# A nanobody against ornithine decarboxylase antizyme

A tryptophan, flanked by a glutamate and a valine-proline pair, marks the binding site on the target, ornithine decarboxylase antizyme from *Pristionchus pacificus*. All structures and binding effects here are computed, and none has been checked by experiment.

Target: MSSSIVLSNNNSNSNSMSMIGQSPPCCSDVPNTPASEEMTRMVKNVVASWEWVPLGKDKVGIIIPADQDHRQVHKSRFVDLLEFCDETMKVKEVIAVFGRADLTVAAGFPRTLRYVGFRVVAPENFPPTLDATTHFAMTYVV

Starting nanobody: QVQLVESGGGLVQAEGSLRLSCLVSGDVSSALLMGWYRQAPGKQREFVARIYALGEINYADSVRGRFTISKDNSKKTLYLQMGSLQPEDTAVYYCRLLSGTDYWGQGTQVTVSS

Predicted structure:
């Protein structure tokens, strides 16, 4: 039994609002699923400084430092991560996200991603939560 | 160009409450993730709570039901409301903002006495 997107009621009464009907639930807590916990572990196993974020219904982002050295990337683990995103997380796109500051597209890690099969995302095709003025993105369609 | 300043830490008795604030100088609209982490003496920094740009919130299992993360975009402030505090919650609490660049605050001490 797995629920993908479910608002959870916290069993907390941390001190405030015991009053009935006075305020809406304060947050949308989504319990960690086994898949999301494994996603985090797999991302950190590729490069410890990487992070993942949801970017839409069928999209996840991997946030990569602009100065990422390709020699520090565990390539077989990266391939395993992409397969996990497809087979278990059921996403359709894995988006590598960089800050534009100090990014070298032609010779830096983006070039390595092109050989893996990532393609540049044009600004007009950015997911709504990515700001094309501050981010550079490449997508891998699984 | 983004700076994070935590406040609201202090000494509190067990079962007490504190509200941490993280004031962001800079543009929060590009944030992909904002969150709270903590580090107790002699331990590694650990995840506490995060909120994604899409609105999804996650908590560490050790704080679920006791802590609440929230943000106020008009005040450029991230909050952590901590309730039912226990001595094990004693740590330096750090605010984080990830926008491509990974920004961390200086930390604020929370000490929970029995």
């Amino acid at each position: 039994m797995s629920s993908s997107i479910v608002l959870s009621n916290n069993n907390s009464n941390s001190n405030s609002m015991s009053m009935i009907g006075q305020s809406p639930p304060c947050c949308s807590d989504v319990p960690n699923t086994p898949a999301s916990e494994e996603m985090t572990r797999m991302v950190k196993n590729v490069v410890a400084s990487w992070e993942w974020v949801p970017l839409g219904k069928d999209k996840v982002g991997i946030i990569i430092p602009a100065d990422q050295d390709h020699r520090q990337v565990h390539k077989s683990r990266f391939v395993d991560l992409l397969e996990f995103c497809d087979e278990t997380m059921k996403v359709k796109e894995v988006i590598a996200v960089f800050g534009r500051a100090d990014l070298t597209v032609a010779a830096g890690f983006p070039r390595t991603l092109r050989y893996v099969g990532f393609r540049v995302v044009a600004p007009e095709n950015f997911p709504p939560t990515l700001d094309a003025t501050t981010h550079f993105a490449m997508t891998y369609v699984v | 160009q983004v700076q994070l300043v935590e406040s609201g830490g202090g000494l509190v008795q067990a079962e007490g409450s504190l509200r941490l604030s993280c004031l962001v100088s800079g543009d929060v609209s590009s944030a992909l993730l904002m969150g709270w982490y903590r580090q107790a003496p002699g331990k590694q920094r650990e995840f506490v709570a995060r909120i994604y740009a899409l609105g999804e919130i996650n908590y560490a299992d050790s704080v679920r039901g006791r802590f609440t993360i929230s943000k106020d975009n008009s005040k450029k402030t991230l909050y952590l409301q901590m309730g039912s505090l226990q001595p094990e919650d004693t740590a330096v609490y750090y605010c984080r903002l990830l926008s491509g660049t990974d920004y961390w605050g200086q930390g604020t001490q929370v000490t929970v006495s029995s």

Numbering is sequential along each chain. Each variant is made from the best design so far, called the reference, and compared with it.

## 1. Positions 52 and 100

Binder Y52, in CDR2, rests on target V53 and P54, while G100, in CDR3, only grazes the target. What follows from Y to F at position 52 with G to S at position 100?

The pair is predicted to stabilize the complex greatly, and this variant becomes the reference. F52 also reaches target W52, while S100 lies against target T134 and H135, hydrogen-bonding to H135 through backbone. The pose shifts, adding hydrogen bonds from binder R50 and N58 to target T40 and S36. Neither replacement can be credited alone.

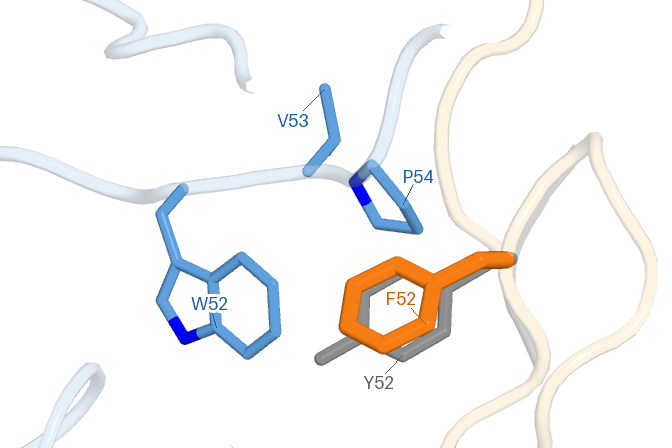
Y to F at position 52 beside target W52, V53 and P54, with the old side chain gray, the new one orange and the target blue. Here and below, any dashes link polar atoms that lie close in one sampled model; the text counts only contacts that most of the models share.

## 2. Positions 50 and 54

In CDR2, R50 hydrogen-bonds to target T40 and forms a salt bridge with E51; binder L54 contacts target P54, L55 and T129. How does R to S at position 50 fare with L to V at position 54?

The variant scores far below the reference, with no reliable pose. Both side chains shorten and may fall short of their partners.

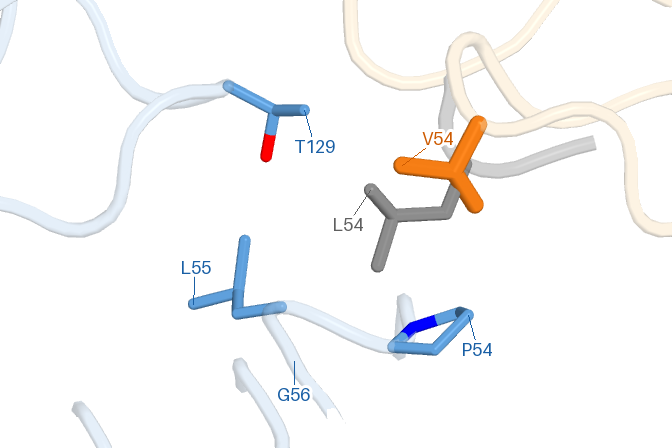
L to V at position 54, overlaid on the reference pose, with target P54, L55 and T129.

## 3. Positions 30 and 52

Binder S30, in CDR1, touches target D131, and F52 covers target W52, V53 and P54. What about S to G at position 30 with F to W at position 52?

Together they are predicted to be very damaging, and no convincing pose emerges. A looser loop or an oversized ring could be responsible.

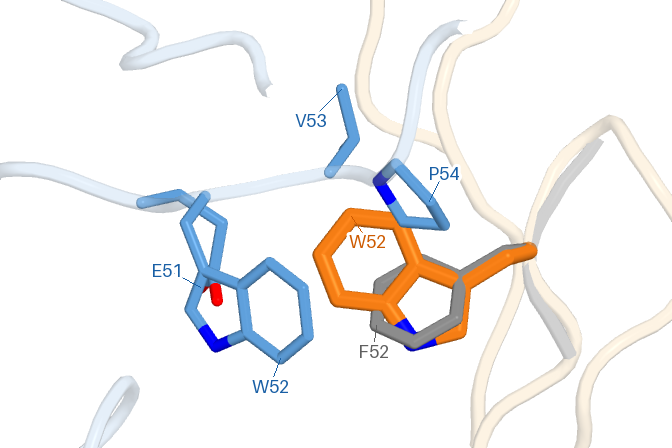
F to W at position 52, overlaid on the reference pose, with target W52, V53 and P54.

## 4. Position 30

With S30 lying against target D131, what does S to D at position 30 do?

The modelled interaction gets much weaker. The binder docks differently, with D30 just brushing target G99 and H135. Repulsion from D131 is a plausible cause.

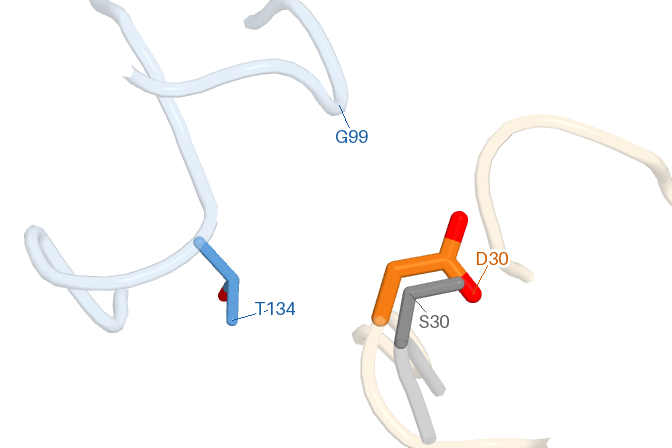
S to D at position 30 near target G99 and T134, with the old binder overlaid on the new pose.

## 5. Positions 32 and 100

Binder L32, in CDR1, contacts target L130, and S100 meets target T134 and H135. What comes of L to F at position 32 with S to A at position 100?

The variant scores far below the reference and cannot be placed confidently. Either the added bulk or the missing hydroxyl may be at fault.

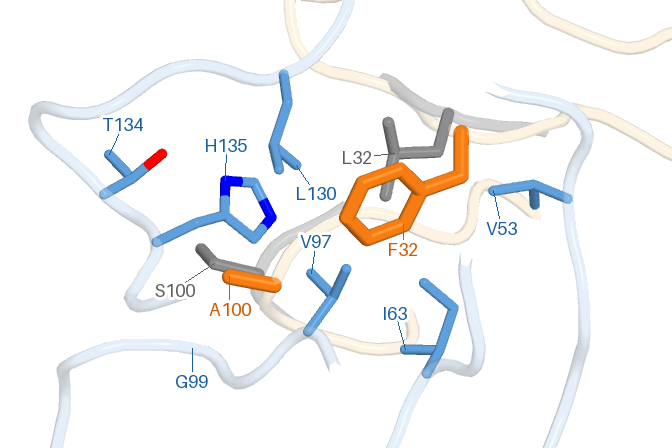
L to F at position 32 and S to A at position 100, overlaid on the reference pose, with target L130, T134 and H135.

## 6. Position 98

Binder L98, in CDR3, sits against target E51 and I63. How does L to H at position 98 compare?

It is predicted to destabilize the complex. H98 keeps I63 but loses E51, and the pose shifts. A flat, polar ring probably fits here less well than leucine.

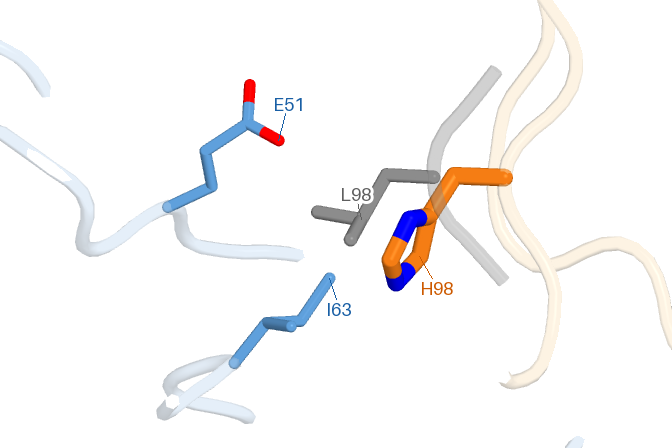
L to H at position 98 with target E51 and I63.

## 7. Position 33

Binder L33, in CDR1, leans on target E51. What is the effect of L to K at position 33?

The modelled interaction weakens sharply. K33 gains a salt bridge with E51, a hydrogen bond to the target W52 backbone and contact with target V53. However, the pose shifts and binder R50 loses both T40 and E51, suggesting that the new bonds displace existing ones.

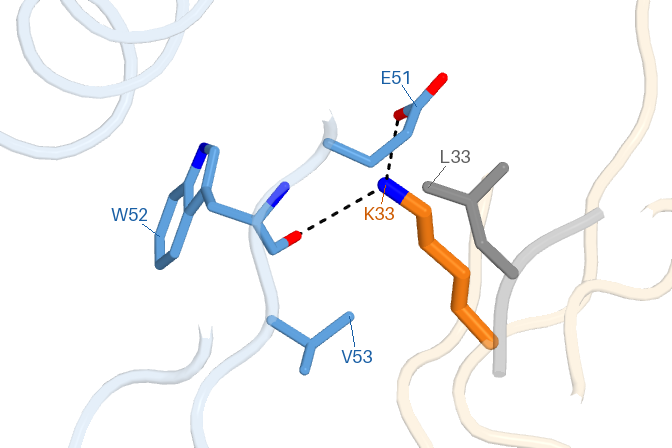
L to K at position 33 with target E51, W52 and V53.

## 8. Position 50

Binder R50 makes polar contacts with target T40 and E51. What happens with R to F at position 50?

The variant scores below the reference. In a different pose, F50 lies against target E51 and V53. Its ring offers neither charge nor a hydrogen-bond donor, which likely explains the loss.

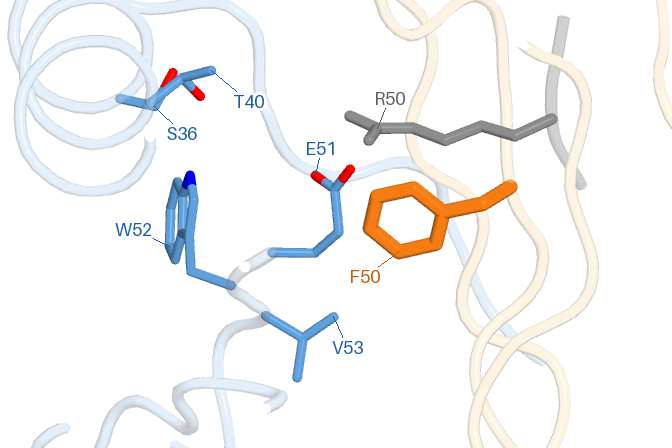
R to F at position 50 with target T40, E51 and V53.

## 9. Positions 52 and 54

Binder F52 and L54 together cover target W52 through L55. How does F to Y at position 52 fare with L to D at position 54?

The pair is predicted to be highly damaging and yields no dependable pose. A charge against this nonpolar stretch may be costly, though the restored tyrosine could contribute.

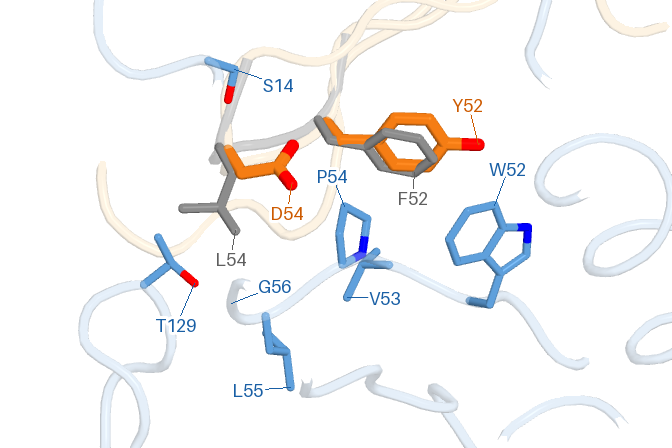
F to Y at position 52 and L to D at position 54, overlaid on the reference pose, with target W52, V53, P54 and L55.

## 10. Position 53

Binder A53, in CDR2, touches target T129. What does A to H at position 53 bring?

It is predicted to destabilize the complex severely. H53 still touches T129, but the binder shifts, and its R64 loses hydrogen bonds to target V30 and N32. The ring may be too large.

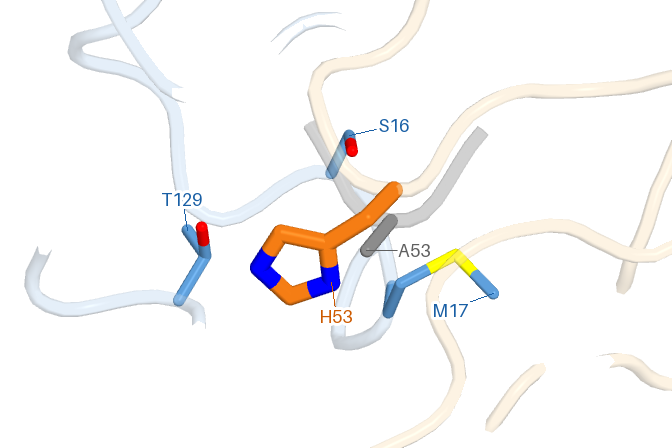
A to H at position 53 with target S16, M17 and T129.

## 11. Positions 33 and 54

Binder L33 contacts target E51, and L54 spans target P54, L55 and T129. What follows from L to F at position 33 with L to V at position 54?

The variant scores far below the reference. In a new pose, F33 meets target V53, while V54 leaves P54 and L55 for target T129, L130 and D131. Either change in size could drive the rearrangement.

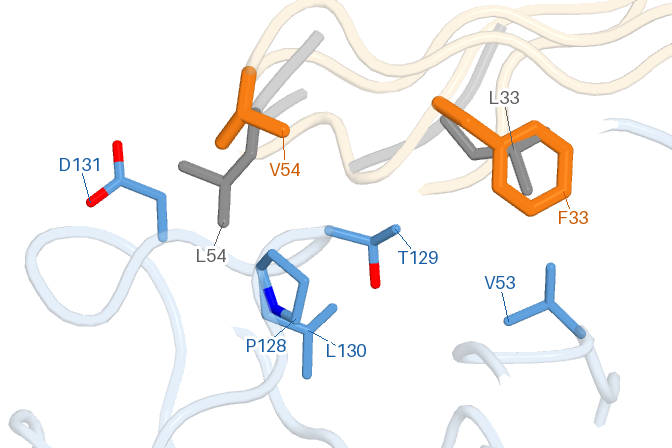
L to F at position 33 and L to V at position 54 with target V53, T129, L130 and D131, the old binder overlaid on the new pose.

## 12. Position 100

Binder S100 nestles against target T134 and H135. How does S to T at position 100 compare?

The modelled interaction becomes much weaker, with no trustworthy pose. The hydroxyl remains, so the extra methyl may crowd the site or disturb the backbone.

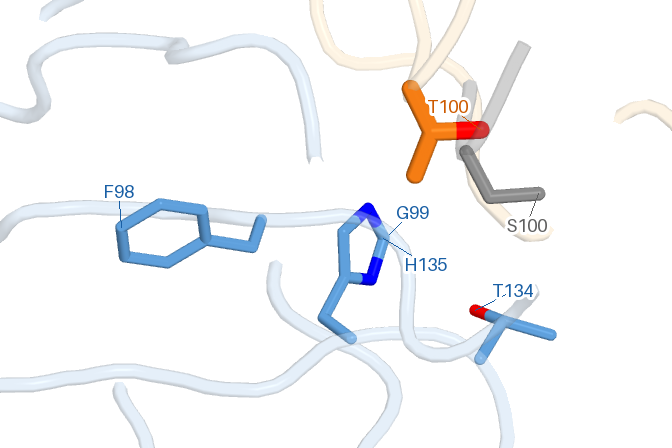
S to T at position 100 with target G99, T134 and H135.

## 13. Position 53

Binder A53 rests on target T129. What does A to V at position 53 bring?

The replacement is predicted to be advantageous and joins the reference. The valine keeps T129, and a shift brings binder L32 onto target V53. A compact nonpolar group seems to fit where histidine does not.

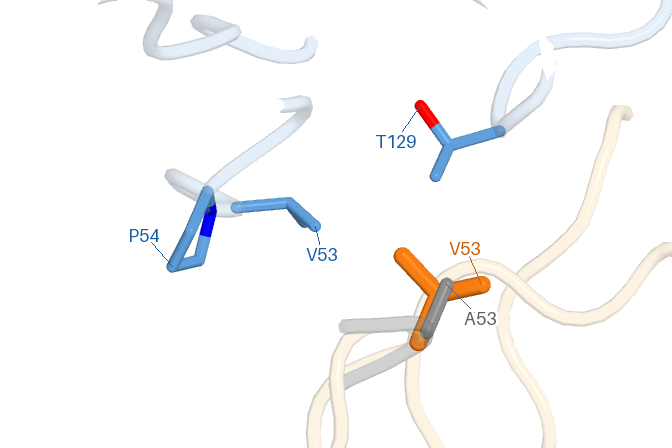
A to V at position 53 with target V53, P54 and T129.

## 14. Position 56

Binder E56, in CDR2, only skims target T33, S36 and P54. What comes of E to Y at position 56?

It is predicted to be very damaging. Y56 contacts target V30 and P54, and binder I57 gains backbone hydrogen bonds, but binder L32 and L33 lose contacts. The shift apparently sacrifices more in CDR1 than it gains in CDR2.

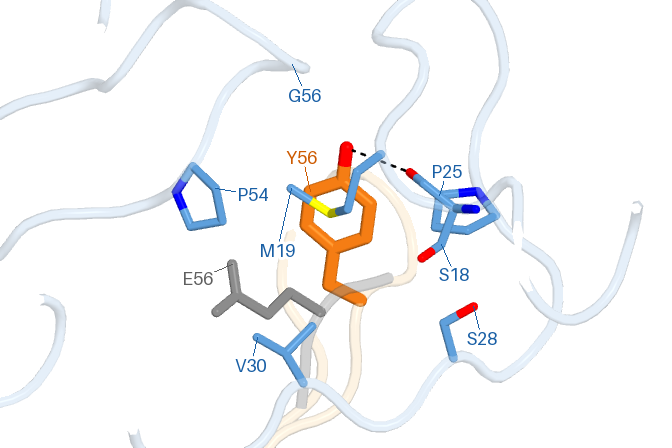
E to Y at position 56 with target S28, V30 and P54.

## 15. Position 33

Binder L33 lies against target E51. What is the effect of L to I at position 33?

The modelled interaction gets stronger, and the reference takes on this replacement. I33 contacts target V53 instead, while binder L32 lets go of it. Pairing two branched nonpolar side chains may help, though the contacts explain the gain only partly.

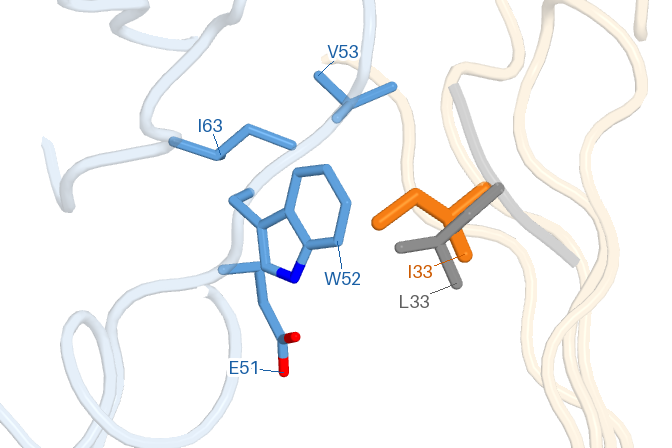
L to I at position 33 with target E51, V53 and I63.

## 16. Position 52

Binder F52 spans target W52, V53 and P54. What happens with F to S at position 52?

The variant scores far below the reference. S52 retains only target V53, and binder R50 loses T40 as the pose shifts. Serine seems too small to cover this patch.

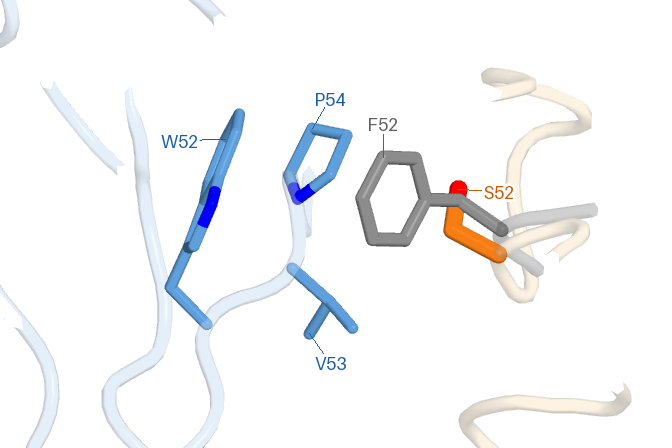
F to S at position 52 with target W52, V53 and P54.

## 17. Position 32

Binder L32 sits against target I63 and L130. What does L to Y at position 32 do?

It is predicted to destabilize the complex greatly. Y32 additionally reaches target V53, V97 and H135, hydrogen-bonding to H135, but binder S30, I33 and S100 lose contacts. The larger ring probably pushes its neighbors away.

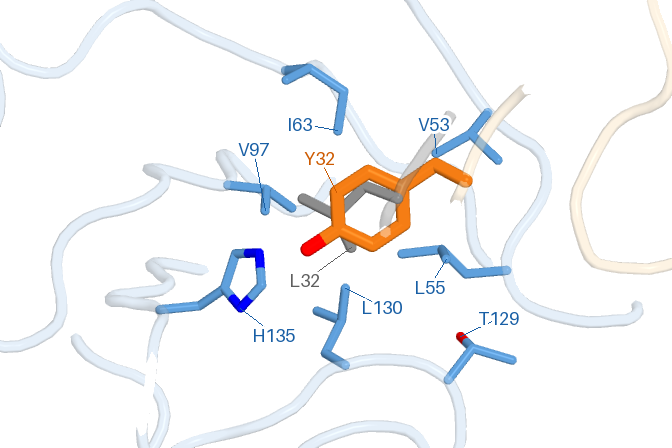
L to Y at position 32 with target I63, V97, L130 and H135.

## 18. Position 50

Binder R50 hydrogen-bonds to target T40. How does R to S at position 50 fare alone?

The modelled interaction gets far weaker. The pose changes, and S50 has no consistent partner. Together with the phenylalanine result, this suggests a need for both reach and polarity.

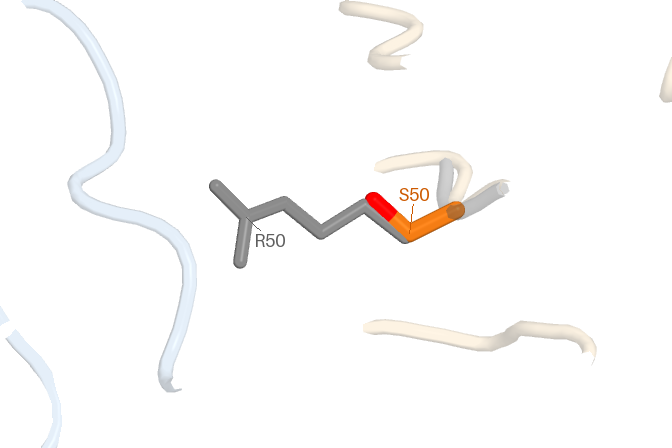
R to S at position 50, with the old binder overlaid on the new pose.

## What the target wants

The best design is variant 15, which carries I33, F52, V53 and S100. It scores far above the start and has a confidently predicted interface.

Final nanobody: QVQLVESGGGLVQAEGSLRLSCLVSGDVSSALIMGWYRQAPGKQREFVARIFVLGEINYADSVRGRFTISKDNSKKTLYLQMGSLQPEDTAVYYCRLLSSTDYWGQGTQVTVSS

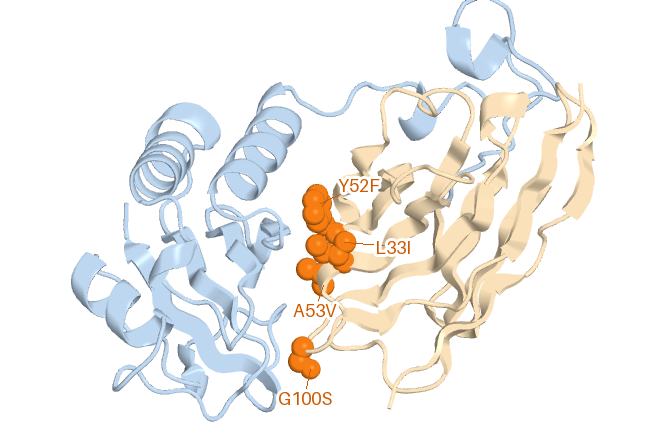
The final complex, with the target pale blue, the binder pale orange and the replaced side chains as orange spheres.

The predictions favor a closely fitted nonpolar center: binder F52 over target W52, V53 and P54, I33 on target V53, and L32 and L98 on target I63. Binder V53 and L54 extend it to target T129, although position 54 is never varied alone.

Around that center, they favor a long, polar R50 reaching target T40 and small serines at binder positions 30 and 100, beside target D131 and H135. The salt bridge from binder R96 to target E51 and the framework contacts with target S28 to P31 are present but not probed.

They disfavor an acid at binder position 30, lysine at 33, threonine at 100, serine at 50 or 52, and the rings tried at 32, 50, 53, 56 and 98. Above all, avoid adding contacts at the expense of those that neighboring residues already make.